# Antibody variants against a bacterial YkgJ family protein

An arginine on a loop of the target, a bacterial YkgJ family cysteine cluster protein, meets a tyrosine and a glutamate of the starting antibody Fv. Every structure and effect here is computed rather than measured, resting on how a model judges the predicted interface.

Target: MKHTLCHRSELDDTRTWHRFHKGMCDECHACCCTMPVEVWLPDLIRMGLVDEFEAEGPAKQIAKRLTQARVVDQFNHASGVFILARRANGDCIYLTRDTRRCSIYEQRPQTCRNHPQKGPRPGFCAFRSKRTDTSPAED

Starting design: VH: QVQLQQWGAGLLKPSETLSLTCAVYGGSFSGYYWSWIRQPPGKGLEWIGEINHSGNTNYNPSLKSRVTMSVDTSKNQFSLKVSSVTAADTAVYFCARDGLRDQEFDVWGKGTTVTVSS VL: QSVLTQPPSASGTPGQRVSISCSGSSSITRAGFVWWYQQLPGTAPKLLIFENNNRPSGVPDRFSGSKSGTSASLAISGLRSEDEADYYCAALDVSIISWVFGTGTKVTVL

Predicted complex (target, then binder):
């Protein structure tokens, strides 16, 4: 599925990205929250999805539980990395529907804290202005 | 739009098996979970379990040992069985659609009253 | 097992604001979501609020939801006689993979 406001061609082509500056996210449509989000076990504990007792046990059981609970879409056994669940439209499950803000901002994964200083093009993000995009995107 | 129609036996004796069926009309069966929820007279709602079109289930742990759900995708139907019923299983039983990570239980059946004699 | 606790009743006169709390020790996490349902007498429940604070199409804006930490609240502003019903919160308890409904609140319009 494709987002009406976040185009895959632009997300996949970092040459279209904008240089990041402080305060930019306040005016952004949050298209970065339509990209796969890698999370590690410490992120899941901070988010309240895994307690420390369970964290000492088998990672495959954590992955099974979180997948069945629709919070996680994938788990890589070799790396120990989880991928957060996304809605059918590609949005992160924690992206609010009306304001497109992260509902868990203070507990967000380290990957989200590091963006865009780390990522496919450091220092640049797929900024999309809220003020200029009131039209539905077409295929 | 999507409508749920449910049926099954309404009067049971202790130790019998409750069996209910819900049919989905006017919408997609795949891509959703389908739930049974019950409400004893004058009491609150209790989720029983859910099933998807592939037969994957999750059950309320307090009922898991007595509950079985199944699907018939050719008929867009899903069913509930509760074994070894007692008077505590007397309730109105609802089927409902689990929304697609969105609106949960956004469509409900009208309910089936099940009475287990004492 | 898991319990979402609501006050058993709440009341107000027409035009007043009524709030209903919902709390659970393990069922509502900081990263979790809460749903609210209205059940009129003799009917199936109706979805009122989804994912903490969103209204489905057709639900009046005098119904609002909020969530702070591990507790949630439903508010009814401008109370009307047709709002007399039972109200339930719900959450998916991810630790046991089970939907949990709140204990229910009967709202009475005086």
């Amino acid at each position: 599925m494709k987002h009406t406001l976040c185009h895959r061609s632009e997300l996949d082509d970092t040459r279209t990205w904008h240089r990041f500056h402080k305060g930019m996210c306040d005016e952004c449509h949050a298209c970065c929250c339509t990209m796969p989000v890698e999370v590690w076990l410490p992120d899941l504990i901070r988010m309240g999805l895994v307690d420390e007792f369970e964290a000492e046990g088998p990672a495959k059981q954590i992955a099974k539980r979180l997948t069945q609970a629709r919070v996680v879409d994938q788990f890589n056994h070799a790396s120990g990395v989880f991928i957060l669940a996304r809605r059918a439209n590609g949005d992160c499950i924690y992206l609010t529907r009306d304001t497109r803000r992260c509902s868990i901002y203070e507990q967000r994964p380290q990957t989200c804290r590091n963006h865009p200083q780390k990522g496919p093009r450091p220092g640049f993000c797929a900024f999309r202005s809220k003020r200029t995009d009131t039209s539905p995107a077409e295929d | 739009q999507v409508q749920l129609q449910q049926w099954g036996a309404g009067l049971l004796k202790p130790s019998e098996t409750l069996s209910l069926t819900c049919a989905v009309y006017g919408g997609s069966f795949s891509g959703y979970y389908w739930s049974w929820i019950r409400q004893p007279p004058g009491k609150g709602l209790e989720w029983i379990g859910e099933i998807n079109h592939s037969g994957n289930t999750n059950y309320n742990p307090s009922l898991k040992s007595r509950v079985t759900m199944s699907v018939d995708t050719s008929k867009n139907q899903f069913s509930l069985k509760v074994s070894s019923v007692t008077a505590a299983d007397t309730a109105v039983y609802f089927c409902a659609r689990d929304g697609l990570r969105d609106q949960e239980f956004d469509v409900w059946g009208k309910g089936t009253t099940v009475t287990v004699s004492s | 097992q898991s319990v979402l606790t609501q006050p058993p009743s709440a009341s107000g006169t027409p035009g007043q604001r009524v709030s209903i709390s919902c709390s659970g020790s393990s069922s509502i996490t900081r990263a979790g979501f809460v749903w609210w349902y209205q059940q009129l007498p003799g009917t199936a429940p109706k979805l009122l609020i989804f994912e903490n604070n969103n209204r489905p199409s057709g639900v009046p804006d005098r119904f609002s939801g909020s969530k702070s930490g591990t507790s949630a609240s439903l508010a009814i502003s401008g109370l009307r006689s047709e709002d007399e019903a039972d109200y339930y919160c719900a959450a998916l308890d991810v630790s046991i993979i089970s939907w949990v409904f709140g204990t229910g609140t009967k709202v009475t319009v005086l």

Numbering is sequential along each chain and follows no antibody scheme.

## Design 1

What does heavy-chain E104→D / light-chain I97→V do? E104 in CDR-H3 has no stable contact, while I97 in CDR-L3 rests against target R65 and Q68.

Prediction: Computed binding goes up sharply, making this the running best. V97 keeps both contacts and adds target A69, while D104 finds no steady partner. The smaller valine may fit this helix better, though either change could be responsible.

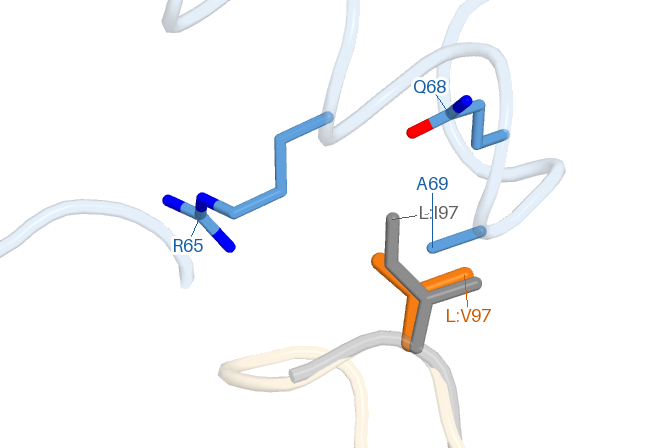
Light-chain I97→V, old side chain gray and new orange, with target R65, Q68 and A69 in blue. Each close-up shows one of several predicted models, with close polar atoms joined by dashes; the text follows the consensus of the predictions, so the two can differ.

## Design 2

How does light-chain F50→E / V97→W fare? Framework F50 lies against target R97, and V97 against target R65, Q68 and A69.

Prediction: This is a much poorer predicted binder, with no reliable placement on the target. Tryptophan may crowd the helix, and glutamate removes a flat surface for arginine to lie on.

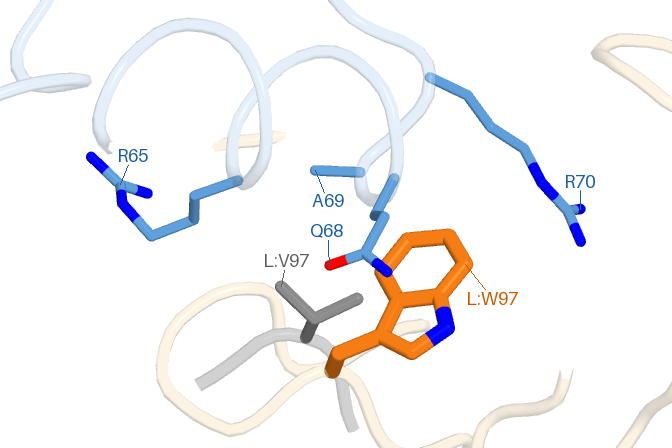
Light-chain V97→W with target R65, Q68, A69 and R70.

## Design 3

What follows from heavy-chain G99→F / R101→K / light-chain T29→S? Only R101 has steady contacts, touching target I93 and hydrogen-bonding with target R70 and R97.

Prediction: Predicted binding is improved, and all three changes carry forward. F99 and K101 make no lasting contact, but S29 in CDR-L1 meets target G48. Light-chain R30 and A31 gain hydrogen bonds to the backbone of target I45 and M47, and light-chain F33 reaches target I93, suggesting a better-seated CDR-L1.

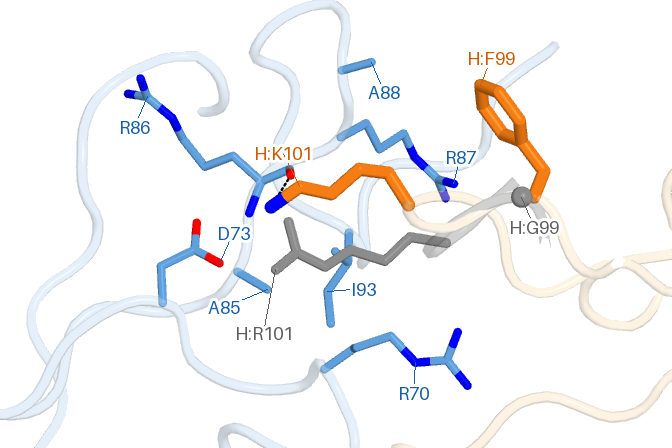
Heavy-chain G99→F / R101→K with target R70, R86 and I93.

## Design 4

What about heavy-chain D98→E / light-chain S95→D? D98 forms a salt bridge with target R70, and S95 grazes target R65.

Prediction: Computed binding goes down. E98 keeps the bridge and D95 adds one to target R65, so the contacts do not explain the loss.

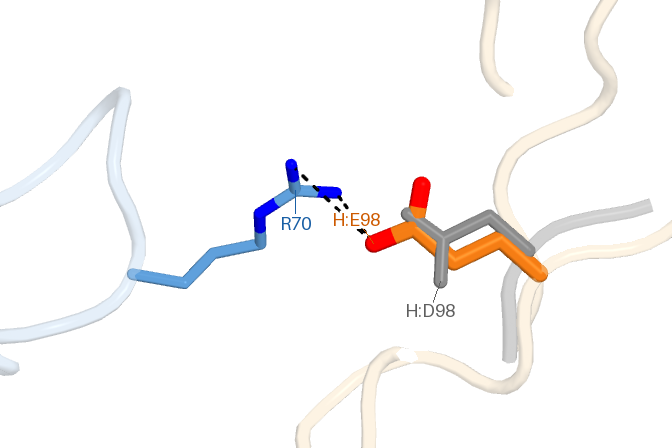
Heavy-chain D98→E with target R70.

## Design 5

How does CDR-L1 respond to light-chain S29→T / R30→Y? S29 touches target G48, and R30 hydrogen-bonds to the backbone of target I45 and R46.

Prediction: Predicted binding is essentially unchanged, so design 3 remains the running best. T29 still meets target G48, Y30 lies against target I104 and Q107, and light-chain F33 leaves target I93. New packing may offset the lost hydrogen bonds.

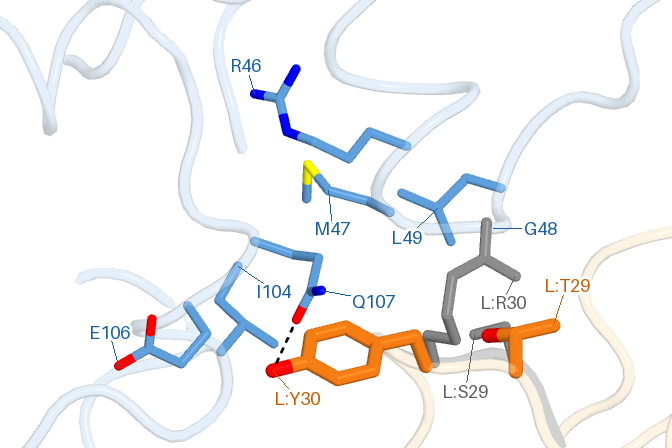
Light-chain S29→T / R30→Y with target R46, G48, I104 and Q107.

## Design 6

What happens with light-chain F33→N / S95→L? F33 sits against target I93 and Y94, while S95 skims target R65.

Prediction: The pair is computed to be unfavorable. N33 only brushes target I93 and S103, as L95 does target L49 and R65. Losing the ring probably costs nonpolar packing, although leucine may contribute.

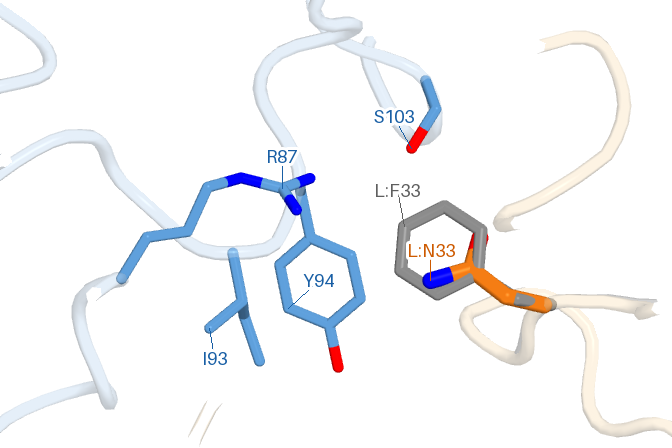
Light-chain F33→N with target I93, Y94 and S103.

## Design 7

And heavy-chain Q103→E / light-chain S95→L? Q103 has no steady partner, and S95 lightly contacts target R65.

Prediction: Predicted binding is reduced. E103 stays unengaged, L95 grazes target G48, L49 and R65, and heavy-chain K101 reaches target R86. Light-chain R30 and A31 lose their hydrogen bonds to the target backbone, so leucine may be displacing CDR-L1.

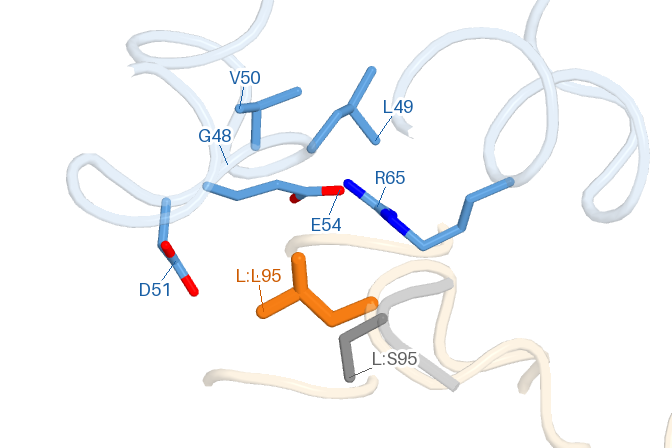
Light-chain S95→L with target G48, L49 and R65.

## Design 8

What does heavy-chain D98→L / K101→Y do in CDR-H3? D98 pairs with target R70, while K101 has no stable contact.

Prediction: This is a better predicted binder and the new running best. L98 gives up the salt bridge, but Y101 settles against target R70, A85 and R86, and heavy-chain L100 and Q103 gain hydrogen bonds to that same R70. Light-chain F33 trades target I93 for S103. Aromatic packing and hydrogen bonds appear to outweigh the lost charge pair.

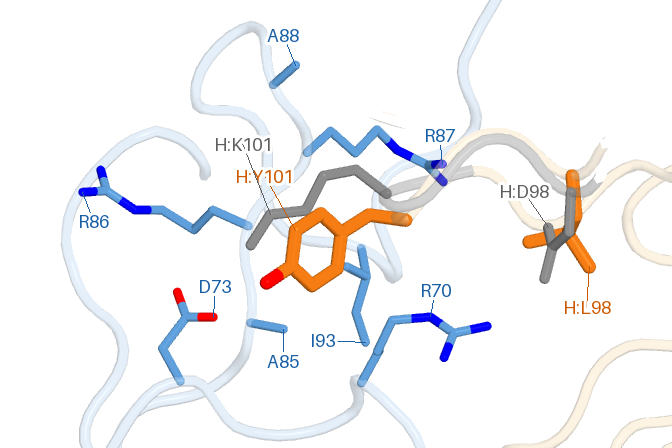
Heavy-chain D98→L / K101→Y with target R70, A85 and R86.

## Design 9

How does light-chain S29→H / F33→H compare? S29 now only skims target M47, G48 and L49, and F33 rests on target Y94 and S103.

Prediction: Computed binding holds about level, and design 8 remains the running best. H29 meets target L49, and H33 keeps target Y94 while hydrogen-bonding to S103. Light-chain V94 loses target A69 and V71. Histidine's ring may stand in for phenylalanine's, with gains and losses cancelling.

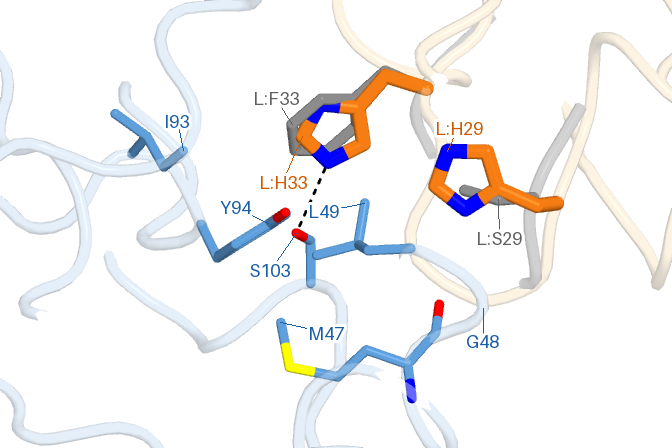
Light-chain S29→H / F33→H with target L49, Y94 and S103.

## Design 10

What comes of heavy-chain L100→I / Y101→I? Both old side chains lie against target R70, which the L100 backbone also hydrogen-bonds, and Y101 extends to target A85 and R86.

Prediction: Computed binding goes down. I100 hardly reaches target R70, and I101 moves to target R87. These beta-branched side chains seem less able to enclose the R70 side chain.

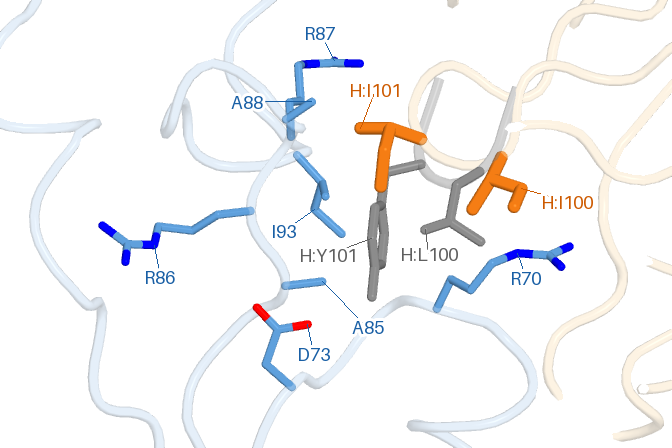
Heavy-chain L100→I / Y101→I with target R70, A85, R86 and R87.

## Design 11

What about heavy-chain Y33→R / light-chain R30→G? Y33 in CDR-H1 flanks target R70, and R30 brushes target R46, M47 and Q107.

Prediction: Predicted binding is reduced. R33 still touches target R70 and bonds to the target Q68 backbone, while G30 stays marginal. Target R70 loses its salt bridge with heavy-chain E50 and hydrogen bond with heavy-chain Q103, perhaps because the added positive charge competes with it.

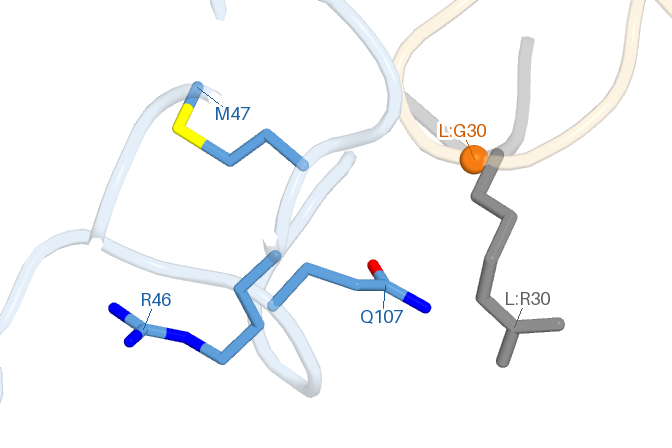
Light-chain R30→G with target R46, M47 and Q107.

## Design 12

How does CDR-H2 respond to heavy-chain E50→P / N58→Q? E50 forms a salt bridge with target R70, and N58 hydrogen-bonds to the target Q68 backbone.

Prediction: The changes are computed to be strongly unfavorable. Both interactions vanish, as does the heavy-chain Q103 bond to target R70. Those losses are the likely cause, and proline may also distort the strand.

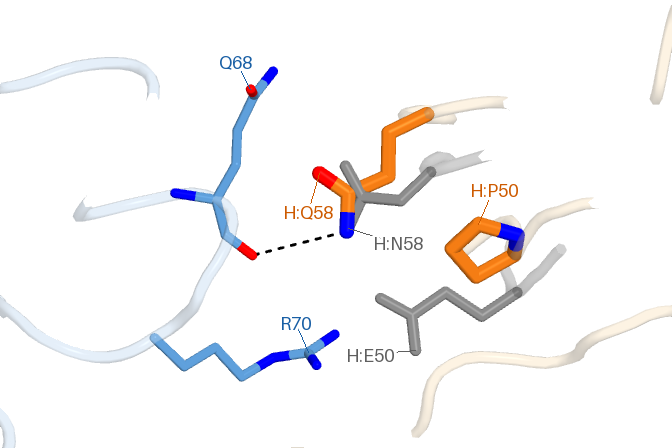
Heavy-chain E50→P / N58→Q with target Q68 and R70.

## Design 13

What happens with heavy-chain D104→E / light-chain S95→L? D104 now forms a salt bridge with target R97, and S95 grazes target R65.

Prediction: This is a poorer predicted binder. E104 keeps the bridge, and L95 makes only glancing contacts around target L49 and R65. Target R70 loses its heavy-chain L100 hydrogen bond and Y101 packing, suggesting that added bulk shifts the fit.

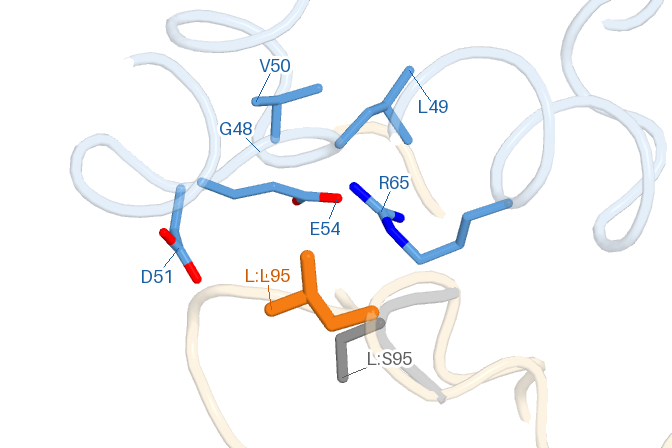
Light-chain S95→L with target L49, D51, E54 and R65.

## Design 14

What follows from heavy-chain E50→T / Y101→W / light-chain F50→Y? E50 pairs with target R70, Y101 covers target R70, A85 and R86, and F50 meets target R97.

Prediction: Computed binding drops steeply, and the model finds no dependable arrangement. Losing the glutamate's charge would fit design 12, but either larger ring could also interfere.

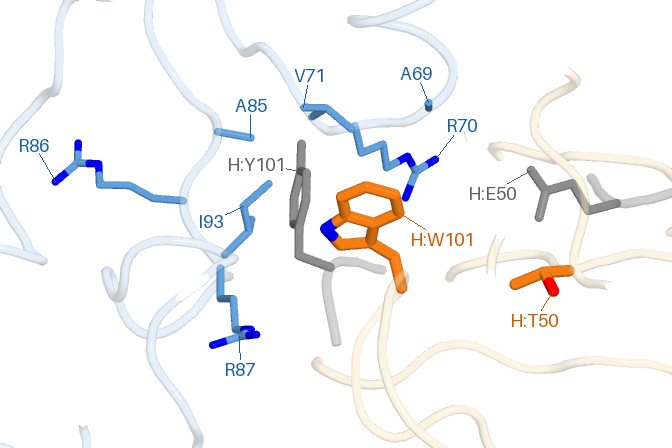
Heavy-chain E50→T / Y101→W with target R70, A85 and R86.

## Design 15

How does light-chain S95→E / V97→E fare? S95 skims target R65, and V97 sits against target R65, Q68 and A69.

Prediction: Predicted binding is greatly reduced, leaving the complex too uncertain to assign contacts. Despite the nearby arginine, burying a charge where valine sat is probably costly.

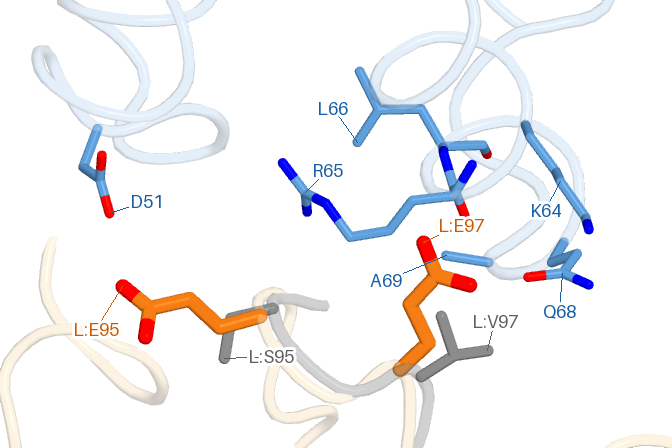
Light-chain S95→E / V97→E, laid onto the earlier design's pose, with target R65, Q68 and A69.

## Design 16

What does heavy-chain Y101→R / light-chain R30→L / V97→T do? On the target, Y101 covers R70, A85 and R86; R30 brushes R46, M47 and Q107; and V97 meets R65, Q68 and A69.

Prediction: This is a far poorer predicted binder. R101 forms a salt bridge with target D73, bonds to the target R86 backbone and touches target R87 and A88. L30 stays peripheral, T97 loses target R65, and heavy-chain L100 loses its bond to target R70. The new contacts apparently cannot repay a looser hold on that arginine and the helix.

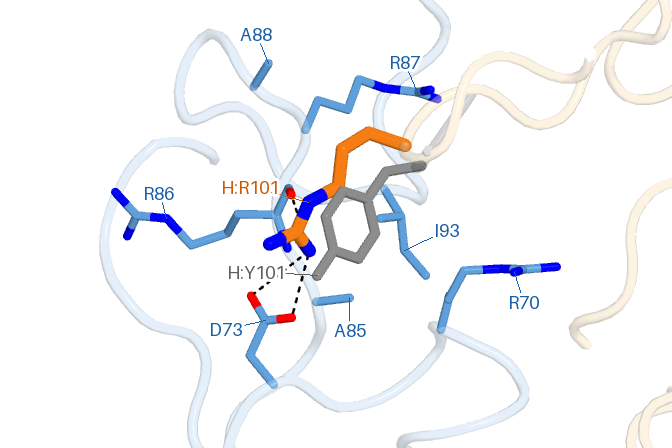
Heavy-chain Y101→R with target R70, D73, R86, R87 and A88.

## What does this target want from a binder?

Design 8 is the best overall, with predicted binding far above the start. It carries heavy-chain D98→L / G99→F / R101→Y / E104→D and light-chain T29→S / I97→V.

Final design: VH: QVQLQQWGAGLLKPSETLSLTCAVYGGSFSGYYWSWIRQPPGKGLEWIGEINHSGNTNYNPSLKSRVTMSVDTSKNQFSLKVSSVTAADTAVYFCARLFLYDQDFDVWGKGTTVTVSS VL: QSVLTQPPSASGTPGQRVSISCSGSSSISRAGFVWWYQQLPGTAPKLLIFENNNRPSGVPDRFSGSKSGTSASLAISGLRSEDEADYYCAALDVSIVSWVFGTGTKVTVL

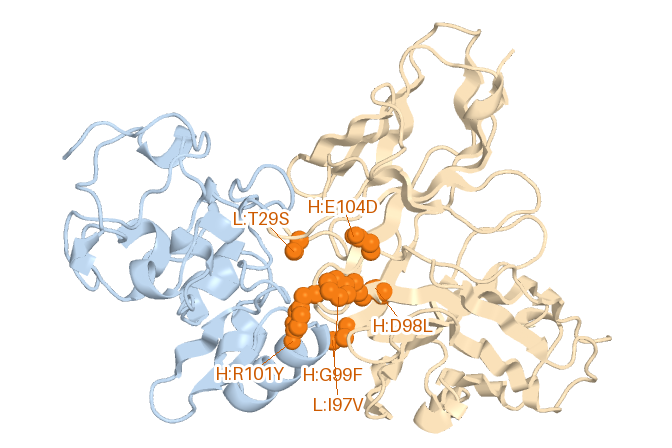
The final complex, target pale blue and binder pale orange, with side chains that differ from the start as orange spheres.

Changes always come in groups here, so preferences at single positions are inferences. The predictions favor enclosing target R70 with the heavy chain: an acid at E50, aromatic rings at Y33 and Y101, and hydrogen bonds from Q103 and the L100 backbone. Target R87 and R97 pair with heavy-chain D102 and light-chain E51, and R97 also meets heavy-chain D104 and light-chain F50.

Along the helix bearing target R65, Q68 and A69, they favor nonpolar light-chain L92, V94 and a compact V97, with heavy-chain N58 bonding to the backbone. Target M47 and Y94 are met by light-chain A31, and Y94 also by a ring at light-chain 33.

The predictions argue against leucine or acids in place of light-chain S95, bulky or polar residues at light-chain 97, and removing heavy-chain E50. An extra salt bridge is no guarantee of better computed binding.